# Editing a nanobody against a Comamonas DUF3168 protein

A surface of short hydrophobic side chains bordered by amides and carboxylates poses a chemical problem: a binder must bury the former while accommodating the latter. Here a nanobody faced such a site, largely helical, on a DUF3168 domain-containing protein from Comamonas.

Target sequence, possibly a single domain: MTVPFYRVAKASPAVLAVLGDPEPRIYPWGENDDEECAYPYVTFRTDLLPSNVLAGRACADEGQLSIDIWAQSDQSAKAVRDALRNAIELHCYINTIRDMGRDPSTRSYRISLDVSWWVRRT

Starting nanobody: QVQLQESGGGLVQAGGSLRLSCAASGNISSILFIGWYRQAPGKEREFVAGIVGGGTYYADSVKGRFTISRDNAKNTVYLQMNSLKPEDTAVYYCAALLRGNIPLYWGQGTQVTVSS

A model of the two together, with the target as the first chain:
């Protein structure tokens, strides 16, 4: 069972402009550990939360996405944030958007998004 | 609800330059993305260059040769195309994405033909 984040984001022209076309630089966490990634790029991690079964319906799970935007400037990070929000906000609930500023260890700018996404069990 | 009108296309020899214009009207304050696509005969429409959040973005095939810019006073986006190659021959389309919308708004296109 897969949250369709990459597929939904890839359909956005603004996402393709800021993250690359035709294959935007959006990586599941762990898939970019062995490679140097070009800026800006996005990483994400998904945790599944089963829906409440006491109400008698357990046909879908809530997916929690942690999305990190990595950029070399504040302007670039915010452009990616705006493109991603526009692409996904009709498909999920955006719980928080946090501007983490410049990370001292990597010297890159980071913006984090936490979103709730419902997926059907298959 | 934006209208986009391209101009500046034409015939140019390889190595030459051409400047395309896209005049935008309507709900321009809501534009998240504005840029250029092109479609060569028998090929799919492909991204060329765009503006998001004041930043400029380019397809790899045109980096260093094409420059996108915007004149906010005229609500016009320009594509300066230098060092043109025959493979740049295509219909060039201006396109815009408004905040909260999914589909692009498209101009009518302008033909660019690069002869060898």
């Amino acid at each position: 069972m897969t949250v369709p984040f990459y597929r939904v984001a890839k359909a956005s022209p603004a996402v393709l402009a800021v993250l690359g076309d035709p294959e935007p630089r959006i990586y599941p966490w762990g898939e970019n550990d062995d490679e140097e990634c070009a800026y800006p790029y996005v990483t994400f991690r998904t945790d599944l939360l089963p829906s409440n079964v006491l109400a008698g319906r357990a046909c879908a799970d809530e997916g929690q996405l942690s999305i990190d935007i990595w950029a070399q400037s504040d302007q670039s990070a915010k452009a990616v944030r705006d493109a991603l929000r526009n692409a996904i906000e009709l498909h999920c609930y955006i719980n928080t958007i946090r501007d983490m500023g410049r990370d001292p260890s990597t010297r890159s700018y980071r913006i984090s998004l936490d979103v709730s996404w419902w997926v059907r069990r298959t | 609800q934006v209208q986009l009108q391209e101009s500046g296309g034409g015939l140019v020899q390889a190595g030459g330059s051409l400047r395309l214009s896209c005049a935008a009207s309507g709900n321009i304050s809501s534009i998240l993305f504005i840029g250029w696509y092109r479609q060569a005969p028998g090929k799919e429409r492909e991204f060329v260059a765009g503006i998001v959040g004041g930043g400029t973005y380019y397809a790899d095939s045109v980096k260093g040769r094409f420059t996108i810019s915007r004149d906010n006073a005229k609500n016009t986006v320009y594509l300066q195309m230098n060092s043109l190659k025959p493979e740049d021959t295509a219909v060039y389309y201006c396109a815009a994405l408004l905040r909260g919308n999914i589909p692009l708004y498209w101009g009518q296109g302008t033909q660019v033909t690069v002869s060898s």

Nothing was measured: structures were computed, and effects were judged from a model's interface score. Each round was compared with the reference, the best design so far. Numbering is sequential, not by antibody convention, and all edits are in the binder.

## 1. G53D/N101E

Gly53 in CDR2 grazed target Gln75, and Asn101 in CDR3 grazed target Asn86. The variant was predicted to bind more tightly and became the reference. Asp53 made a backbone hydrogen bond to target Gln75 and lay against Ala79 and Asp82, while Glu101 remained peripheral. The added contact may have outweighed repulsion between the aspartates.

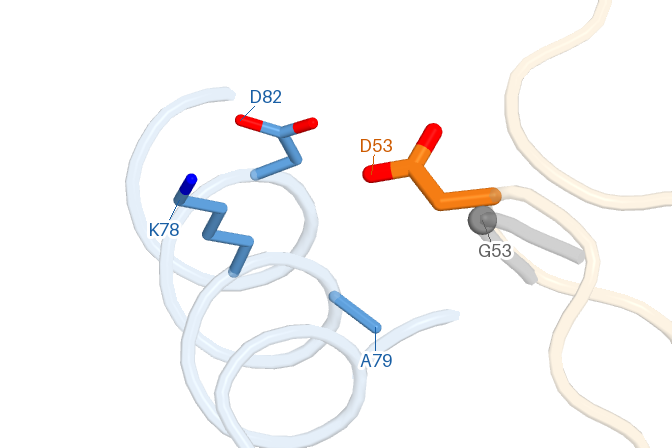
G53D beside target Lys78, Ala79 and Asp82, with the old side chain gray, the new orange and target residues blue. In every panel, a dashed line is a polar contact in that particular model; the description keeps to bonds found in a majority of the models.

## 2. G54A/I102L

Gly54 in CDR2 skimmed target Gln75, and Ile102 in CDR3 met target Leu90. The pair was predicted to be strongly deleterious. No reliable complex emerged, leaving the cause unclear, although alanine may have restricted a turn that needed glycine.

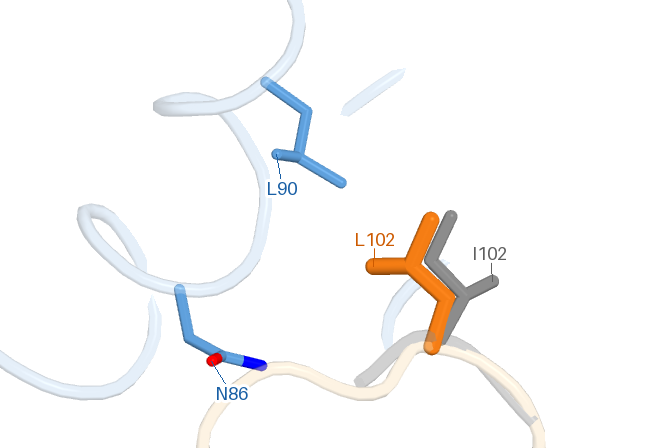
I102L overlaid on the reference pose, near target Asn86 and Leu90.

## 3. G55V/T56P/Y57F

In CDR2, Gly55 brushed target Gln75, Thr56 made no lasting contact, and Tyr57 covered target Ala17 and Val18. Superior by the score, this variant became the reference. Val55 rested on target Gln75 and Ala79, Phe57 additionally reached Pro40 and Ala79, and Pro56 stayed clear. Framework Phe47 gained contact with target Asp21. Broader nonpolar burial probably offset the losses, which included Asp53's hydrogen bond and Ile102's contact with target Leu90.

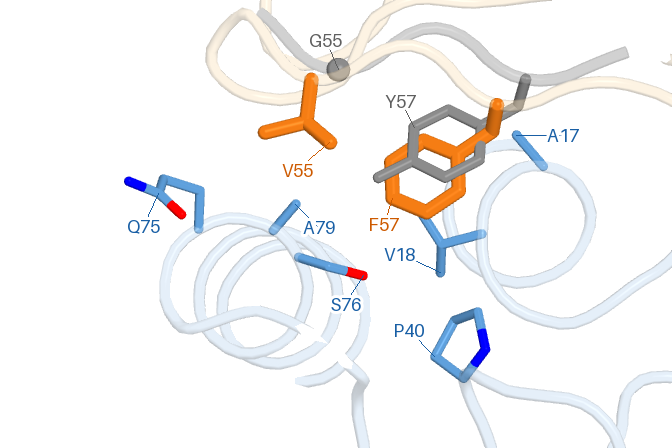
Y57F and G55V against target Ala17, Val18, Pro40, Gln75, Ser76 and Ala79.

## 4. L32N/V52F

Leu32 in CDR1 lay against target Asp82 and Asn86, and Val52 in CDR2 against Val18 and Ala79. Much weaker binding was predicted, and the binder could not be placed reliably. Lost hydrophobic contact at 32 or crowding at 52 could have been responsible.

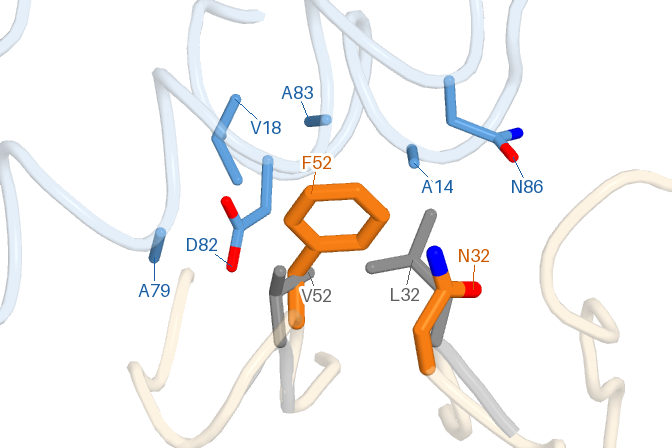
V52F and L32N overlaid on the reference pose, near target Ala14, Val18, Ala79, Asp82, Ala83 and Asn86.

## 5. D53G/F57Y/E101N

Asp53 adjoined target Asp82, Phe57 spanned Ala17, Val18, Pro40 and Ala79, and Glu101 grazed Asn86. Restoring the starting residues was expected to hurt. Gly53 recovered the backbone bond to target Gln75, but Tyr57 lost Pro40 and Ala79, suggesting that a hydroxyl suited this nonpolar patch poorly.

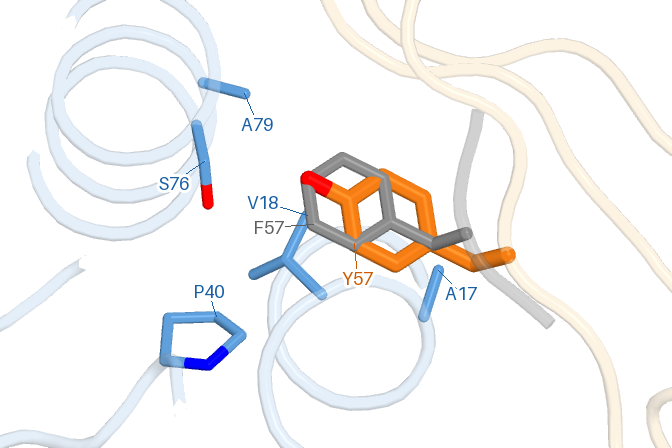
F57Y beside target Ala17, Val18, Pro40, Ser76 and Ala79.

## 6. F33M/V52I/E101L

Phe33 in CDR1 touched target Ala17, Val52 met Val18 and Ala79, and Glu101 skirted Asn86. The set was predicted to be neutral and was not kept. Met33 moved to target Pro13 and Ala14, Ile52 exchanged Val18 for Ala14, and Leu101's backbone bonded to Asn86. Losses elsewhere, including Phe57's contact with target Pro40, may have cancelled any gain.

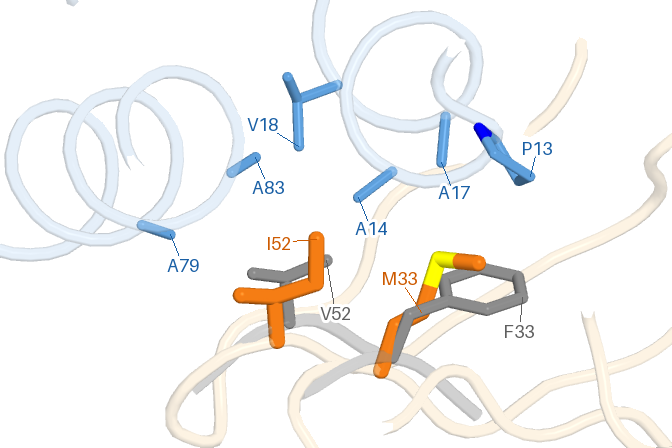
V52I and F33M among target Pro13, Ala14, Ala17, Val18, Ala79 and Ala83.

## 7. L32S/L97F/G100L

Leu32 contacted target Asp82 and Asn86; in CDR3, Leu97 skimmed Ala14 and Asn86, and Gly100's backbone bonded to Asn86. The variant was far inferior by the score and lacked a dependable binding mode. All three edits bordered target Asn86, so redistributing bulk there may have spoiled the fit.

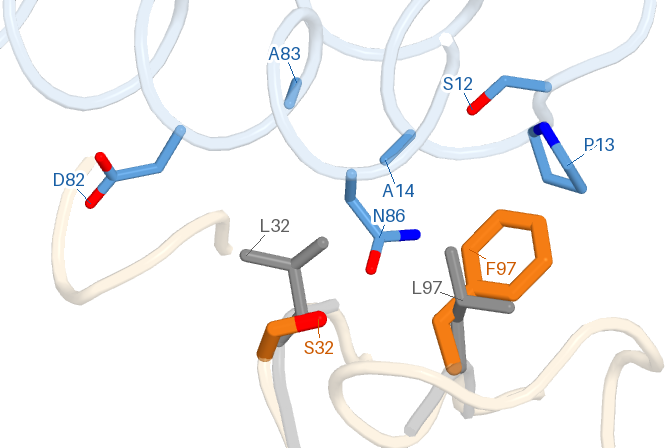
L97F and L32S overlaid on the reference pose, near target Ser12, Pro13, Ala14, Asp82, Ala83 and Asn86.

## 8. F33M/D53W/V55I

Phe33 met target Ala17, Asp53 adjoined Asp82, and Val55 covered Gln75 and Ala79. The edits were predicted to be harmless, leaving the reference unchanged. Trp53 spread across target Ala14, Ala79, Asp82, Ala83 and Asn86, Met33 added Pro13 and Ala14, and Ile55 kept valine's partners. Binder Leu32, Val52 and Phe57 each shed contact, so the indole perhaps displaced as much as it supplied.

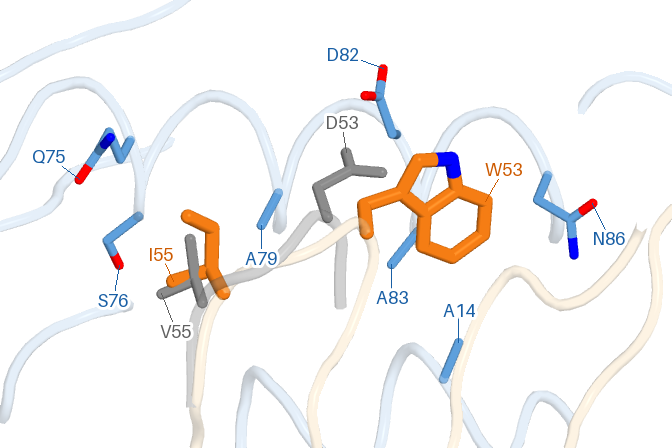
D53W and V55I against target Ala14, Gln75, Ser76, Ala79, Asp82, Ala83 and Asn86.

## 9. F33V/V52R/D53T

Phe33 rested on target Ala17, Val52 on Val18 and Ala79, and Asp53 on Asp82. This combination was predicted to be very harmful, and its placement was uncertain. Burying arginine's charge among nonpolar residues was a plausible cause.

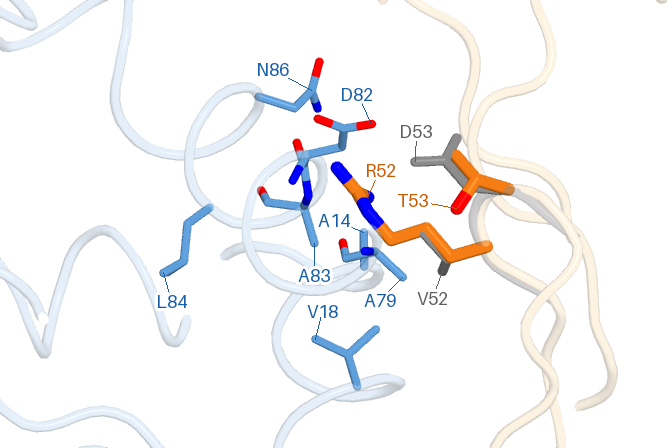
V52R and D53T overlaid on the reference pose, near target Ala14, Val18, Ala79, Asp82, Ala83, Leu84 and Asn86.

## 10. V52Y/F57L/E101Q

Val52 and Phe57 shared target Val18 and Ala79, while Glu101 brushed Asn86. The variant was predicted to bind much more weakly, with no trustworthy arrangement. Tyrosine may have overfilled position 52 while leucine covered too little at 57.

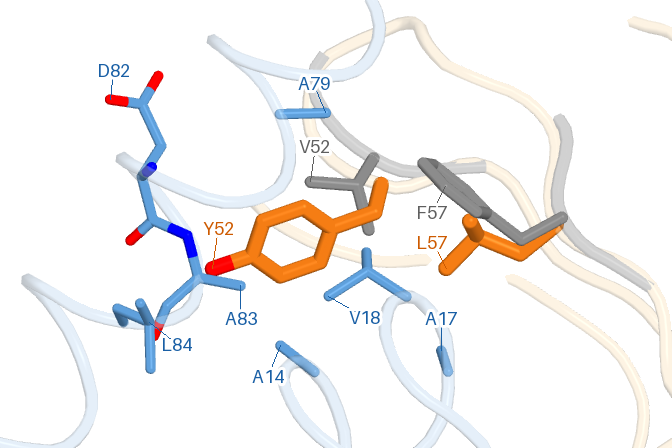
F57L and V52Y overlaid on the reference pose, near target Ala14, Ala17, Val18, Ala79, Asp82, Ala83 and Leu84.

## 11. V52I/L97R

Val52 touched target Val18 and Ala79; Leu97 lay at the edge of Ala14 and Asn86. The pair was expected to hurt greatly, and no reliable complex formed. Because Ile52 was tolerated in round 6, albeit with other edits, the long, charged Arg97 was the likelier cause.

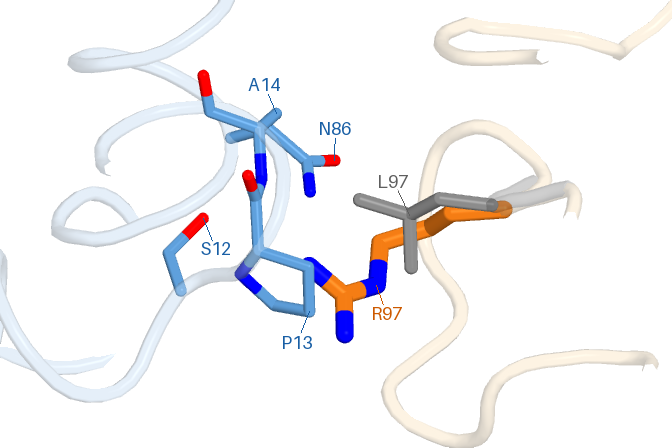
L97R overlaid on the reference pose, near target Ser12, Pro13, Ala14 and Asn86.

## 12. V52L/R99N/I102Y

Val52 sat on target Val18 and Ala79; in CDR3, Arg99 grazed Asp82 and Asn86, and Ile102 grazed Ala11 and Pro13. The score ranked this variant far inferior. Without a credible binding mode, leucine's different branching could not be separated from the removal of a positive charge near target Asp82 or the added ring.

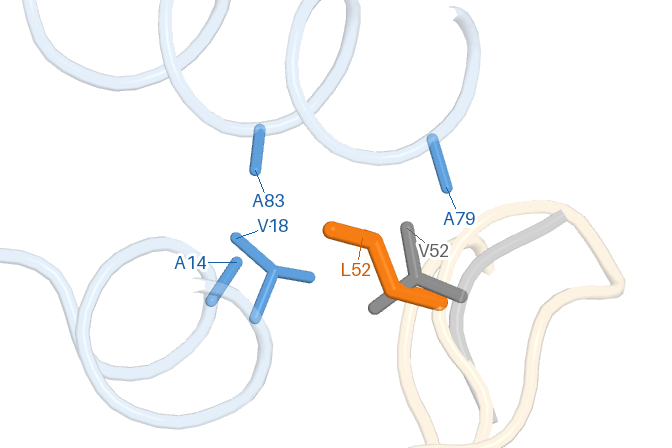
V52L overlaid on the reference pose, near target Ala14, Val18, Ala79 and Ala83.

## 13. D53S/I102Q/P103E

Asp53 faced the like charge of target Asp82, Ile102 skimmed Ala11 and Pro13, and Pro103 in CDR3 had no stable partner. The set was predicted to be beneficial and became the reference. Ser53 hydrogen-bonded to target Asp82 and Gln102 to the backbone of Asn86, while Glu103 stayed free. Replacing repulsion with a hydrogen bond probably contributed, though no edit was isolated.

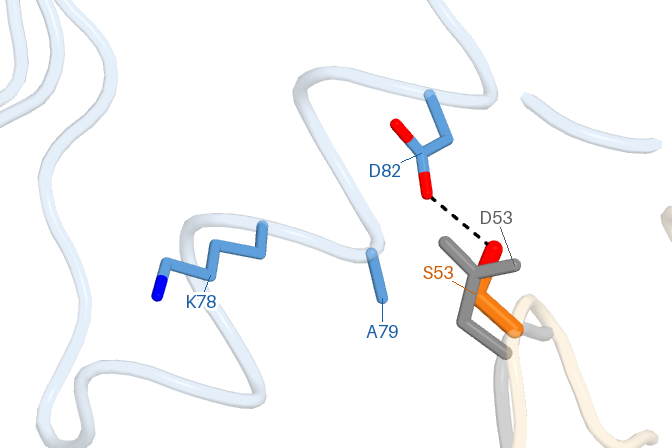
D53S beside target Lys78, Ala79 and Asp82.

## 14. S53T/G100A/L104F

Ser53 bonded to target Asp82, Gly100's backbone to Asn86, and Leu104 in CDR3 covered Pro13. Weaker binding was predicted. All these interactions survived, and Thr53 added target Ala79, so the contacts did not explain the decline.

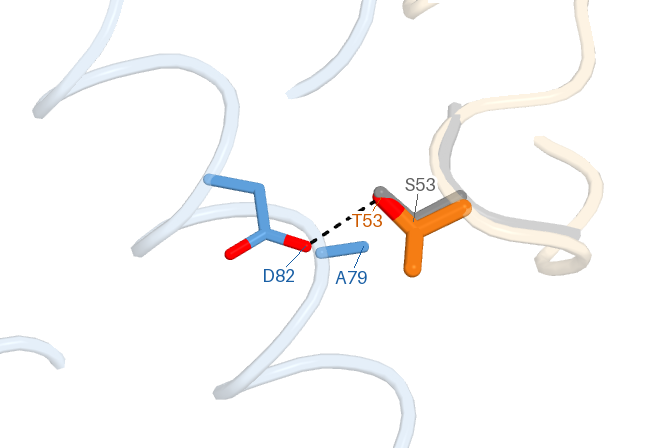
S53T beside target Ala79 and Asp82.

## 15. L32A/F57L

Leu32 lay on target Asp82 and Asn86, and Phe57 spanned Ala17, Val18, Pro40 and Ala79. These edits were predicted to be severely deleterious. Ala32 only grazed target Asn86, Leu57 retained just Ala17 and Val18, and Glu101 lost a backbone bond to Asn86 present in the reference. Both smaller side chains probably left surface uncovered.

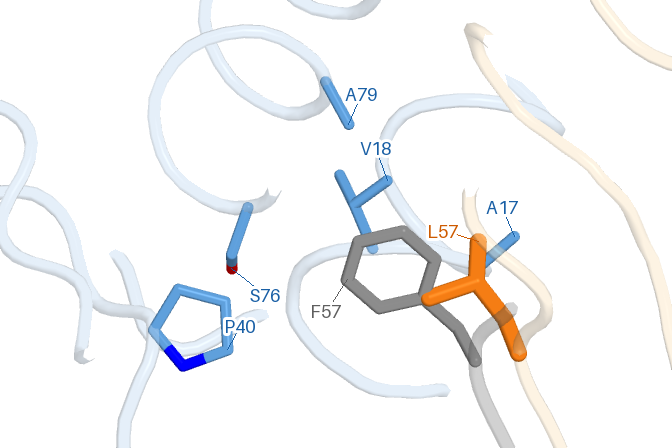
F57L beside target Ala17, Val18, Pro40, Ser76 and Ala79.

## 16. L32Y/S53Y/G100D

Leu32 met target Asp82 and Asn86, to which Ser53 and Gly100, respectively, were hydrogen-bonded. The variant was inferior by the score. Tyr32 reached target Ala14 and bonded to Asn86, but Tyr53 touched Asp82 without bonding, and Asp100 approached Glu89. Charge repulsion and the loss of backbone bonds from binder positions 100 and 101 likely outweighed the gains.

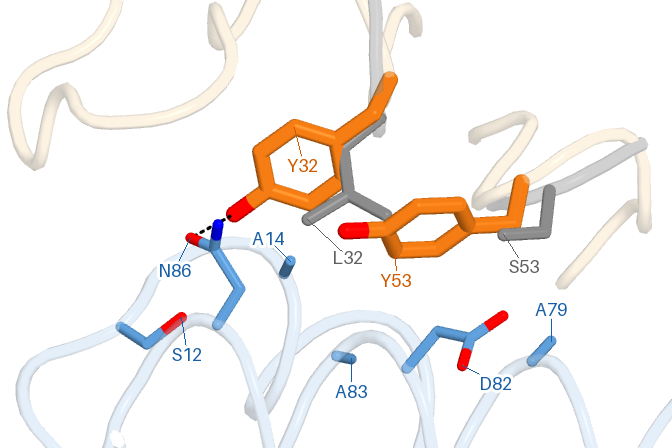
L32Y and S53Y among target Ser12, Ala14, Ala79, Asp82, Ala83 and Asn86.

## 17. S53R/Q102H

Ser53 bonded to target Asp82, and Gln102 to the backbone of Asn86. The pair was predicted to weaken binding sharply. The binder shifted, and neither new residue held a contact. Arginine formed no salt bridge with target Asp82, suggesting that opposite charge was insufficient without suitable geometry.

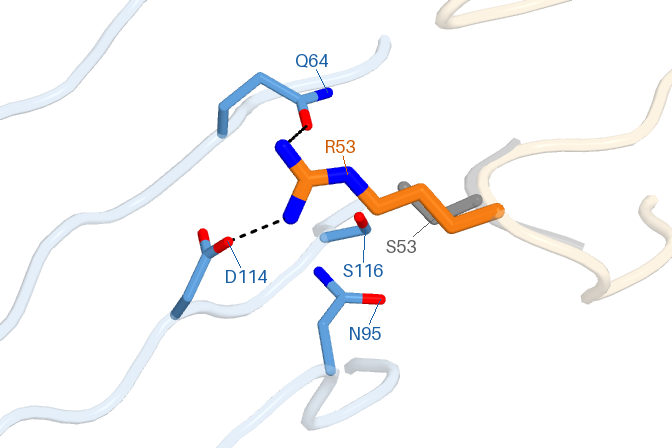
S53R, with the old binder overlaid on the new pose, near target Gln64, Asn95, Asp114 and Ser116.

## 18. I28V/F33L/Q102T

Ile28 in CDR1 had no lasting contact, Phe33 touched target Ala17, and Gln102 bonded to Asn86's backbone. The predicted effect was neutral, and the reference stood. Val28 remained clear and Thr102 lost the bond, but Leu33 added target Pro13 and Ala14, possibly compensating.

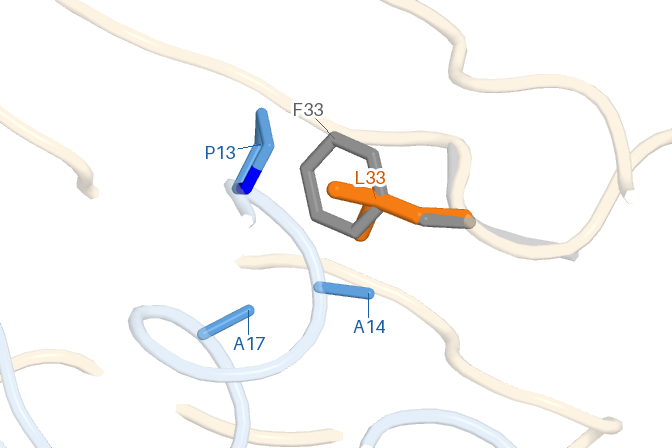
F33L against target Pro13, Ala14 and Ala17.

## What the predictions favored

The best design came from round 13 and carried G53S/G55V/T56P/Y57F/N101E/I102Q/P103E. It was far superior to the start by the score, with a confidently modelled interface.

Final sequence: QVQLQESGGGLVQAGGSLRLSCAASGNISSILFIGWYRQAPGKEREFVAGIVSGVPFYADSVKGRFTISRDNAKNTVYLQMNSLKPEDTAVYYCAALLRGEQELYWGQGTQVTVSS

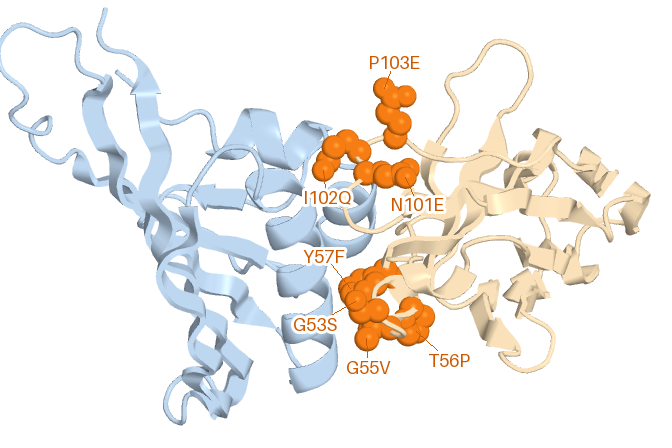
The final complex, with the target pale blue, the binder pale orange and side chains differing from the start as orange spheres.

Because edits came in groups, individual preferences remained inferences. The predictions favored nonpolar coverage of target Ala17, Val18, Pro40 and Ala79, provided by compact Val52, aromatic Phe57 without a hydroxyl, and small, branched Val55. Binder Phe33, Phe47 and Leu104 extended this coverage to target Pro13 and Asp21 and along Ala17, with methionine or leucine tolerated at 33.

At the polar edge, they favored Leu32 against target Asp82 and Asn86, a small hydrogen-bond donor at 53 for Asp82, and bonds to Asn86 from the backbones of Gly100 and Glu101 and from Gln102. They disfavored variants with aromatic or charged residues at 52, smaller residues at 32 or 57, bulkier ones at 97, arginine at 53, or an acid at 100 near target Glu89.